Engineer: What are the target and the starting binder?

Analyst: The target is a bacterial XRE family transcriptional regulator, and the chain shown may be only one domain of it. Proteins of this family typically bind DNA through a helix-turn-helix fold.

Target sequence: MIVYDRLWKTMKAKDISQYRLIKYYKISAGQIGRLKENACVSTHTLDVLCTILNCAVEDIVEFRMDSTLASELGVDVSQDAVPSDPSLSSPKTEPQKIPRVSEDQEEDAPSGSF

The binder is a 66-residue minibinder.

Starting binder sequence: SNFYYNLSEKEIDRLFEIADEAIKNRDRKMARIMYNIFIEMIKEIEDRKIRRYLRYLARKLKKVIQ

The predicted pose of the binder on its target:
């Protein structure tokens, strides 16, 4: 799974507040909420965050192997993956669509509000 | 009263951090305090983007309270 724990640490190290992201930069309240929940964000959001923070994408995102998802996909999570076994009917499903400018909400409240 | 109208950027961000900690730790007492503060802040803060984030945080805090 993709997590954003590094983002909050990078922001603190660079003295960039959540308030500044929301008020002065192109990061909406909904995007902040999704980042806090480790939910889906666009690569455009990552581009903007790296630009604001003058950092690399690895300073924002981290991949953590999720054994549940790996099992559903038929991926072996052993230490040294032997040649992958596609026999679990993973036809070459397109990998996740190449990220492109998406219609991330910029004005909507995160899901659910008063 | 305009108690929250003049809060500085750092003061508002500190309140966000306290709320984040209360949510993370499921601290019901602090979540209740912060919820009540944010409900009042929403009435006084003019910036629409900040108000939307306050509503988001208030919703998360309410889930901790219940």
């Amino acid at each position: 799974m993709i997590v954003y724990d590094r983002l909050w640490k990078t922001m603190k190290a660079k003295d960039i507040s959540q308030y500044r992201l929301i008020k002065y930069y192109k990061i909406s309240a909904g995007q902040i909420g999704r980042l806090k929940e480790n939910a889906c964000v666009s690569t455009h959001t990552l581009d903007v965050l790296c630009t604001i923070l003058n950092c690399a994408v690895e300073d924002i995102v981290e991949f953590r192997m999720d054994s549940t998802l790996a099992s559903e996909l038929g991926v072996d999570v052993s230490q040294d993956a032997v040649p992958s076994d596609p026999s679990l009917s993973s036809p070459k499903t397109e990998p996740q669509k190449i990220p492109r400018v998406s219609e991330d909400q910029e004005e909507d409240a995160p899901s659910g509000s008063f | 009263s305009n108690f929250y109208y003049n809060l500085s950027e750092k003061e508002i961000d500190r309140l966000f951090e306290i709320a984040d900690e209360a949510i993370k730790n499921r601290d019901r007492k602090m979540a209740r305090i912060m919820y009540n503060i944010f409900i009042e802040m929403i009435k006084e803060i003019e910036d629409r983007k900040i108000r939307r984030y306050l509503r988001y945080l208030a919703r998360k805090l309410k889930k901790v309270i219940q």

Engineer: Where does the binder sit, and what holds it there?

Analyst: It covers a mostly helical patch of the target running from Lys12 to Glu37. That patch mixes greasy residues (Tyr19, Ile22, Ala29, Ile32) with charged ones (Lys12, Arg20, Lys23, Lys36, Glu37). On the binder's helix 1, Glu9 pairs with target Arg20, Asp13 hydrogen-bonds to the backbone of target Gln18 and Tyr19, Asp20 reaches target Gln18 and Lys36, and Ile12 and Phe16 pack against target Tyr19. On helix 3, Ile50, Tyr53 and Tyr56 supply most of the packing, and Lys60 pairs with target Glu37. Both the structures and the outcomes we discuss are computed, with effects judged at the predicted interface; nothing here is measured.

Engineer: The first round changes arginine 48 to glutamate, at the start of binder helix 3. What happens?

Analyst: The mutation is computed to be neutral, so the working design stays as it is. Neither the arginine nor the glutamate holds a steady contact with the target. Even a full reversal of charge probably matters little at a position that doesn't engage the surface.

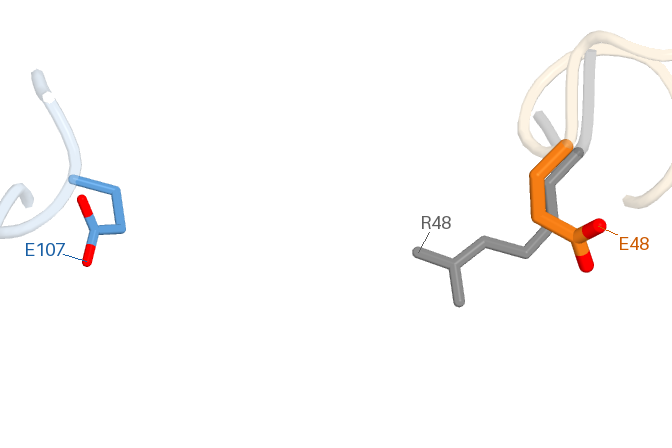
Binder arginine 48 (gray) and its glutamate replacement (orange), with target Glu107 in blue. The close-ups each come from a single predicted structure, whose polar contacts are dashed; only those that persist from model to model count as bonds in the text.

Engineer: Next is tyrosine 5 to lysine, in the loop before helix 1.

Analyst: This one is predicted to improve binding, and it becomes part of the working design. The contacts don't say why, because neither side chain steadily touches the target. Lysine is the more soluble side chain, which may suit an exposed loop, but that is only a guess.

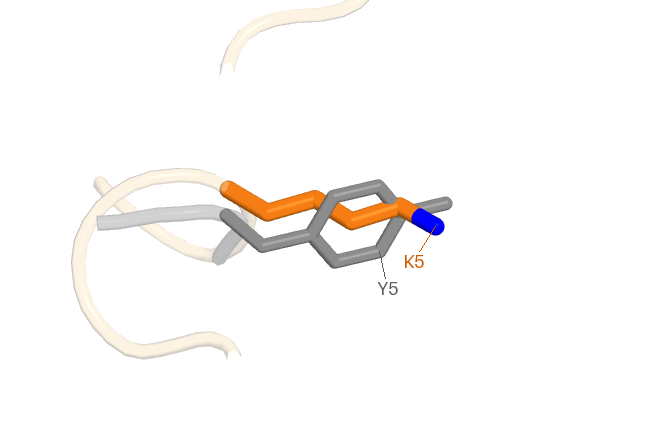
Binder tyrosine 5 and its lysine replacement, with no target residue close enough to be drawn.

Engineer: This round makes two mutations on helix 1: aspartate 13 to histidine and aspartate 20 to glutamine.

Analyst: Together they are computed to be strongly unfavorable, and neither is kept. In the working design, Asp13 hydrogen-bonds to the backbone of target Gln18 and Tyr19, while Asp20 pairs with target Lys36 and hydrogen-bonds to Gln18. The variant's placement on the target is too uncertain for its new contacts to be read. Losing two negative charges at once is a plausible cause, but the pair can't show which loss matters more.

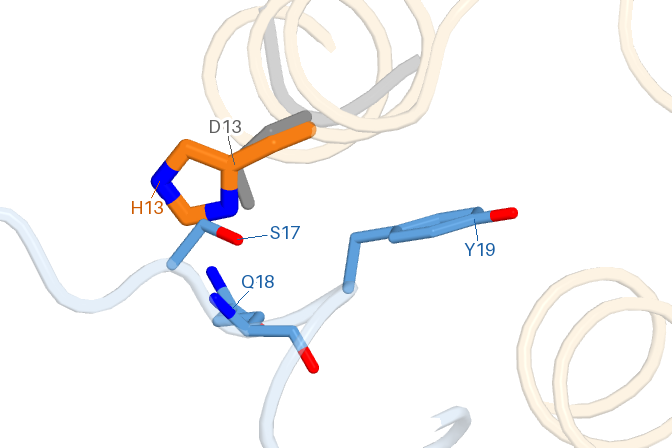
Binder aspartate 13 to histidine, laid onto the earlier design's pose, with target Ser17, Gln18 and Tyr19.

Engineer: Two more on helix 1: glutamate 9 to tryptophan and phenylalanine 16 to leucine.

Analyst: The pair underperforms badly in silico, and the working design is unchanged. Glu9 had been pairing with target Arg20 and lying against Tyr19, which Phe16 also packs against. Again the variant has no trustworthy placement. Tryptophan can't replace glutamate's charge beside an arginine, and leucine lacks phenylalanine's aromatic ring; either could contribute.

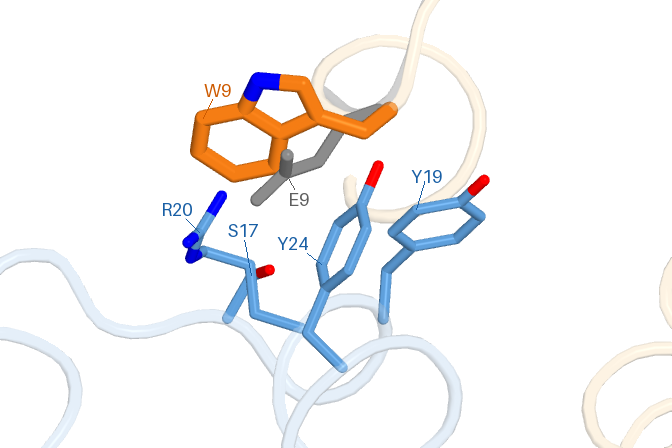
Binder glutamate 9 to tryptophan, laid onto the earlier design's pose, with target Ser17, Tyr19, Arg20 and Tyr24.

Engineer: Now isoleucine 50 to methionine, on helix 3.

Analyst: No real change is predicted, so isoleucine stays. Both side chains pack against target Tyr19 and Ile22. Around them, Phe16 gains contact with target Gln18, while Asp13 and Lys49 each lose a backbone hydrogen bond, to Tyr19 and Lys23 respectively. One greasy side chain seems to stand in adequately for another here.

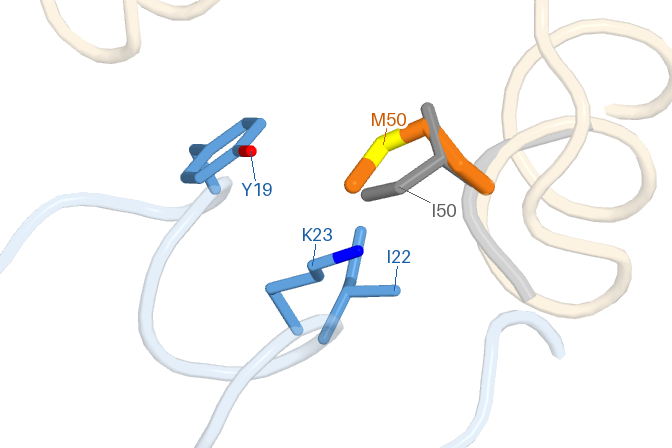
Binder isoleucine 50 to methionine, with target Tyr19, Ile22 and Lys23.

Engineer: What about tyrosine 53 to glutamine, further along helix 3?

Analyst: It is predicted to impair binding severely, and it is dropped. Tyr53 packs against target Ile22, Ala29 and Ile32 and also hydrogen-bonds to Gln18. With glutamine, the predicted placement is no longer reliable. Glutamine is polar but has no aromatic ring, so it is probably a poor match for that greasy cluster.

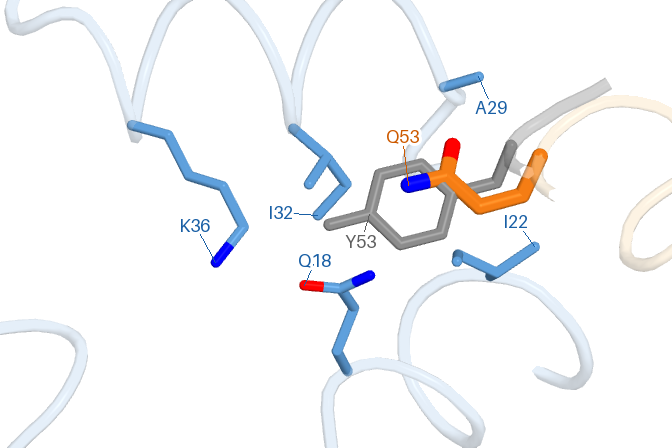
Binder tyrosine 53 to glutamine, with target Gln18, Ile22, Ala29, Ile32 and Lys36.

Engineer: Back to helix 1, with aspartate 20 to serine on its own.

Analyst: Serine underperforms in silico, so the aspartate remains. The hydrogen bond to target Gln18 and the salt bridge with Lys36 both vanish, leaving only a glancing contact with Lys36. Serine is small and uncharged, which likely explains the loss.

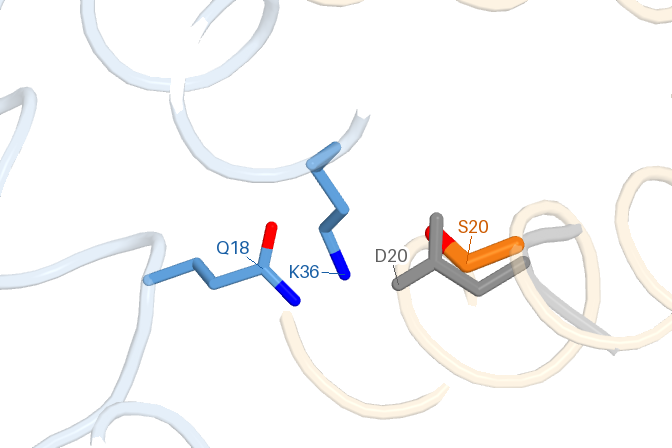
Binder aspartate 20 to serine, with target Gln18 and Lys36.

Engineer: The next mutation is lysine 49 to arginine, on helix 3.

Analyst: It is computed to be highly favorable, and the working design now carries Arg49. Lys49 had hydrogen-bonded to the backbone of target Lys23; Arg49 instead packs against Ile22 and Lys26. Nearby, Ile50 gains contact with target Lys23, but Asp47 loses its salt bridge to that lysine and Asp13 its hydrogen bond to the Tyr19 backbone. With contacts both won and lost, they don't clearly account for so large a gain.

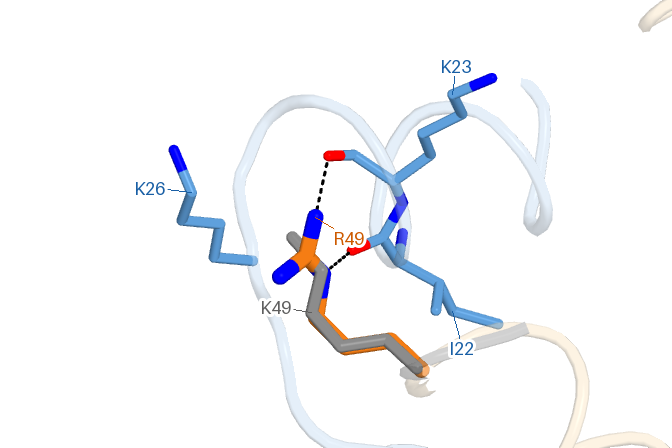
Binder lysine 49 to arginine, with target Ile22, Lys23 and Lys26.

Engineer: Position 20 again, this time aspartate to leucine.

Analyst: Leucine is predicted to impair binding by a wide margin, and it isn't kept. It still packs against target Lys36, but the salt bridge there and the hydrogen bond to Gln18 are gone. Asp13 picks up a hydrogen bond to the Tyr19 backbone, evidently without making up the difference. Contact alone seems insufficient here: leucine offers bulk but neither charge nor polarity.

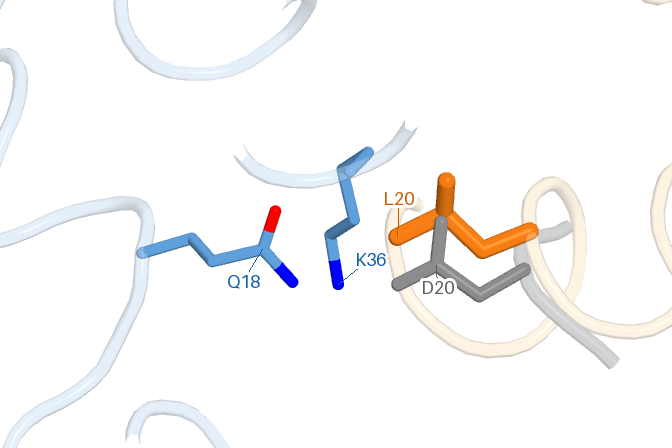
Binder aspartate 20 to leucine, with target Gln18 and Lys36.

Engineer: And isoleucine 50 to arginine?

Analyst: Strongly unfavorable, by the computation, so Ile50 stays. It packs against target Tyr19, Ile22 and Lys23, and the arginine variant can't be placed with confidence. A positive charge is likely unwelcome in a greasy spot that also borders a lysine. Methionine, uncharged, made no real difference at this same position.

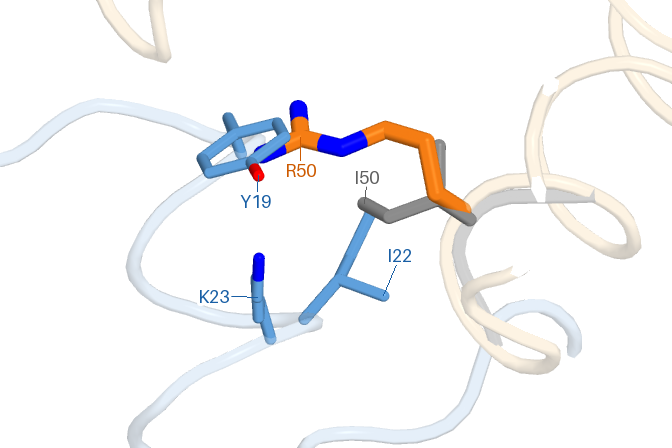
Binder isoleucine 50 to arginine, laid onto the earlier design's pose, with target Tyr19, Ile22 and Lys23.

Engineer: This round pairs glutamate 17 to methionine, on helix 1, with arginine 52 to tyrosine, on helix 3.

Analyst: The combination underperforms in silico, and both mutations are set aside. Glu17 had a salt bridge with target Lys12, and methionine makes no steady contact in its place. At position 52, arginine and tyrosine both pack against target Ala29. The lost charge pair is the clearest difference, though the two mutations weren't separated.

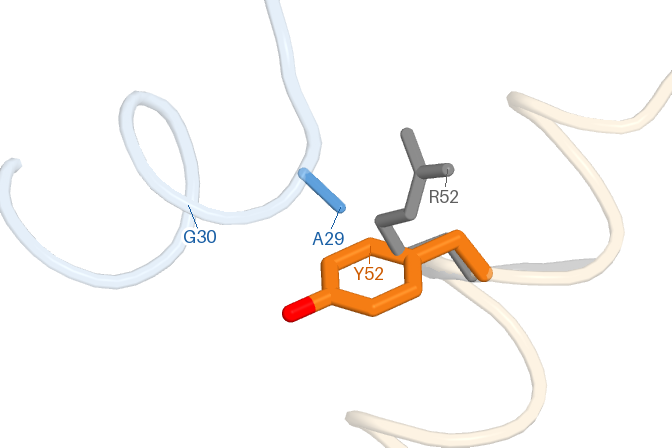
Binder arginine 52 to tyrosine, with target Ala29 and Gly30.

Engineer: Aspartate 13 to glutamine, tested alone this time.

Analyst: Glutamine is predicted to impair binding, so aspartate holds its place. Yet its own contacts look sound: it still packs against target Ser17 and hydrogen-bonds to the backbone of Gln18, and of Tyr19 as well. Elsewhere, Asp20 loses its hydrogen bond to Gln18 and Arg52 its packing on Ala29. Those losses may contribute, but nothing at position 13 itself explains the result.

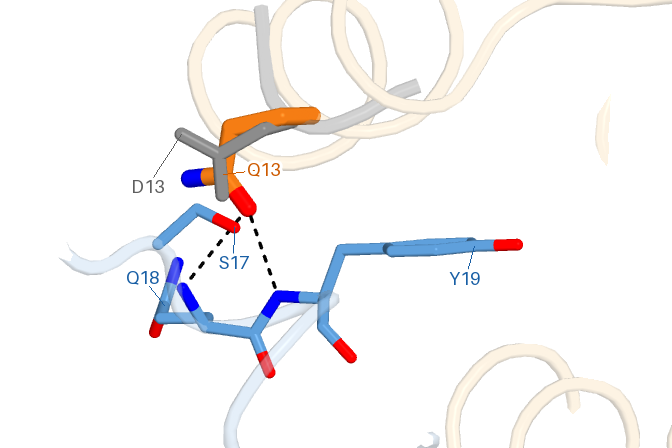
Binder aspartate 13 to glutamine, with target Ser17, Gln18 and Tyr19.

Engineer: Then glutamate 9 to arginine, on helix 1.

Analyst: This swap is computed to be highly unfavorable, and the working design keeps Glu9. The glutamate pairs with target Arg20 and hydrogen-bonds to Ser17. Arg9 still packs against Tyr19 and Arg20, but now two positive charges sit close together. Asp13 gains several contacts with Ser17 and Tyr19, which don't rescue the design. Repulsion where there had been attraction is the likely reason.

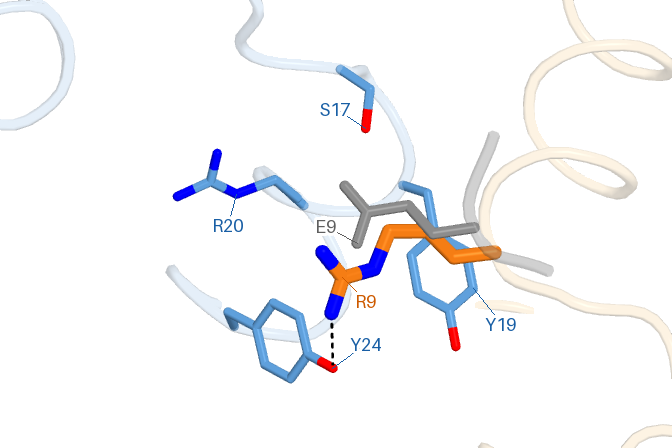
Binder glutamate 9 to arginine, with target Ser17, Tyr19, Arg20 and Tyr24.

Engineer: On helix 3, tyrosine 56 to threonine.

Analyst: Threonine does far worse in the predictions, and it goes no further. Tyr56 packs against target Gly33 and hydrogen-bonds to Glu37; Thr56 merely grazes Ala29. It is probably too small to fill the space the tyrosine occupied.

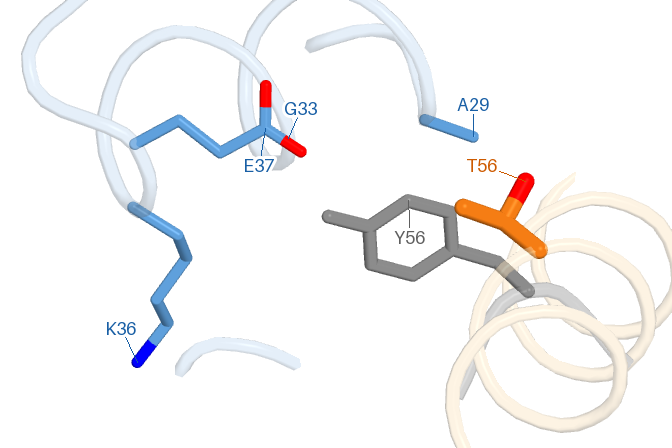
Binder tyrosine 56 to threonine, with target Ala29, Gly33, Lys36 and Glu37.

Engineer: Two on helix 3: tyrosine 53 to tryptophan and lysine 60 to methionine.

Analyst: Together they are predicted to impair binding, so neither is adopted. Trp53 packs more widely than the tyrosine, adding target Gly33 and Lys36, but loses the hydrogen bond to Gln18. Met60 gives up the salt bridge with Glu37 and hardly contacts it. Both changes trade away a polar interaction, and the round can't tell us which costs more.

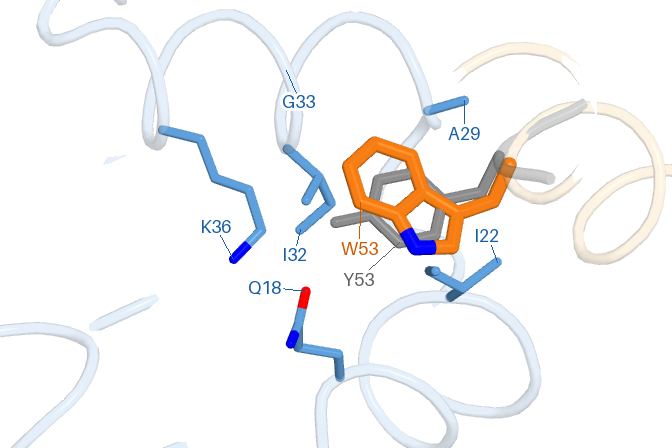
Binder tyrosine 53 to tryptophan, with target Gln18, Ile22, Ala29, Ile32, Gly33 and Lys36.

Engineer: Another pair: tyrosine 53 to glutamate and tyrosine 56 to leucine.

Analyst: The computed effect is severely unfavorable, and both tyrosines remain. Glu53 keeps the hydrogen bond to target Gln18 and gains a salt bridge with Lys36, but loses packing on Ile32. Leu56 packs against Ala29 and no longer reaches Gly33 or Glu37. Removing two aromatic rings together may outweigh the new salt bridge, though the blame can't be divided.

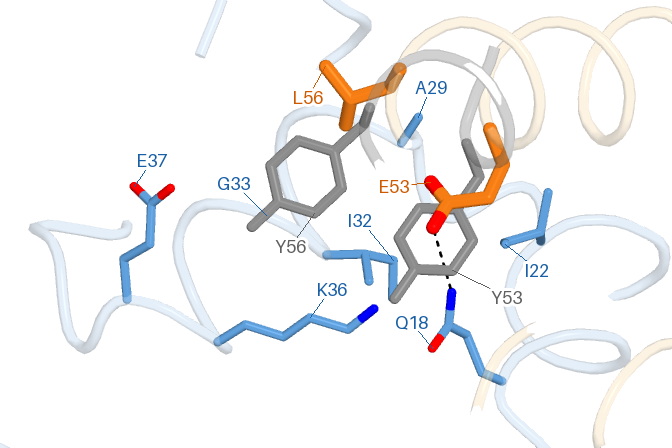
Binder tyrosine 53 to glutamate and tyrosine 56 to leucine, with target Gln18, Ile22, Ala29, Ile32, Gly33, Lys36 and Glu37.

Engineer: Position 53 once more, tyrosine to leucine alone.

Analyst: Leucine underperforms in silico, and Tyr53 is retained. Only the packing on target Ile22 survives; the contacts with Ala29 and Ile32 and the hydrogen bond to Gln18 disappear. Leucine is greasy, but it is smaller than tyrosine and has no polar group, a reasonable explanation for the loss.

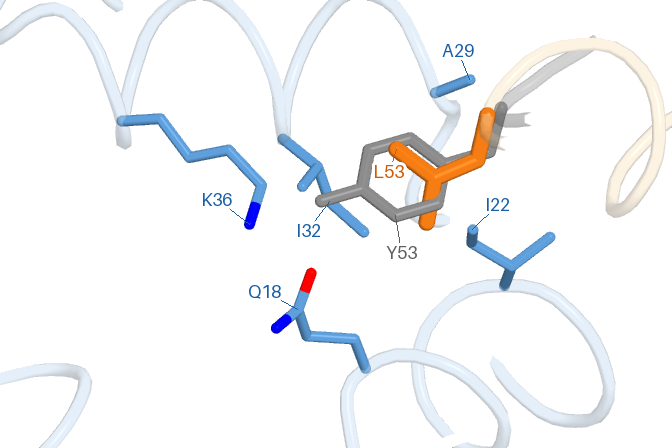
Binder tyrosine 53 to leucine, with target Gln18, Ile22, Ala29, Ile32 and Lys36.

Engineer: This round trims two helix 3 side chains: arginine 49 to glycine and arginine 52 to alanine.

Analyst: The pair outperforms the working design in silico, and both mutations are carried forward. Arg49 had packed against target Ile22 and Lys26, and Arg52 against Ala29; their replacements make only slight contact. Tyr56 gains packing on Glu37. Removing two positive charges near target lysines may help, but the contacts don't settle it, and neither mutation was tested alone.

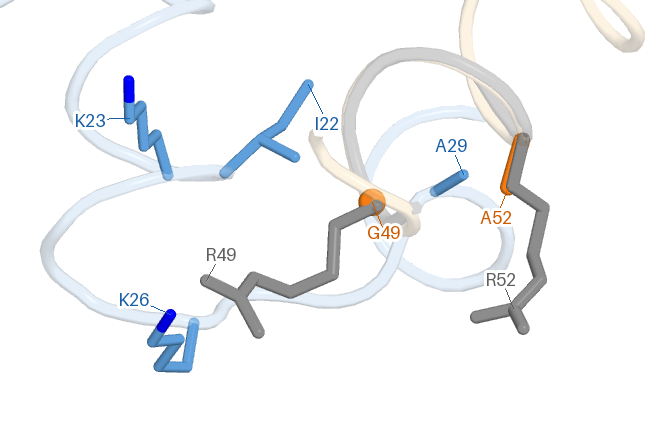
Binder arginine 49 to glycine and arginine 52 to alanine, with target Ile22, Lys23, Lys26 and Ala29.

Engineer: So which design comes out best overall?

Analyst: The one from that last round. It differs from the start by lysine 5, glycine 49 and alanine 52, and its predicted binding is far better than the starting design's.

Final binder sequence: SNFYKNLSEKEIDRLFEIADEAIKNRDRKMARIMYNIFIEMIKEIEDRGIRAYLRYLARKLKKVIQ

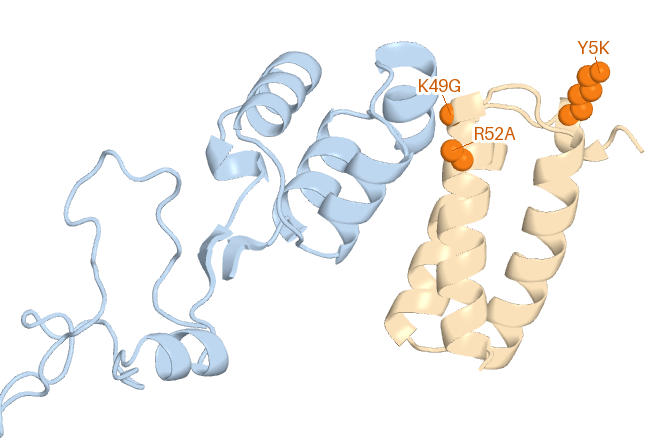
The whole final complex, with the target in pale blue, the binder in pale orange and the side chains that differ from the start as orange spheres.

Engineer: What does this target want from a binder?

Analyst: The predictions favor acidic side chains on helix 1. Glu9 faces target Arg20, and reversing its charge is heavily penalized. Asp20 serves target Gln18 and Lys36, and neither serine nor leucine replaces it. Asp13 is preferred over glutamine, for reasons the contacts leave open. Phe16 and Glu17 look useful against Tyr19 and Lys12, but each was changed only alongside another residue.

On helix 3, position 50 wants an uncharged, greasy side chain: isoleucine and methionine score alike, while arginine fails. Position 53 favors tyrosine, which combines an aromatic ring with a hydrogen bond to Gln18. Glutamine and leucine both fall short alone, as do tryptophan and glutamate in pairs. Tyrosine also suits position 56, where threonine is much too small. Lys60 appears to help by pairing with Glu37, though it was tested only in a pair.

Bulk isn't always needed. Glycine 49 and alanine 52 are favored together, even though arginine had beaten lysine at position 49. Above all, the predictions advise against placing positive charge beside Arg20 or in the greasy pocket around Ile22, and against giving up the polar partners of Gln18 and Lys36 for packing alone.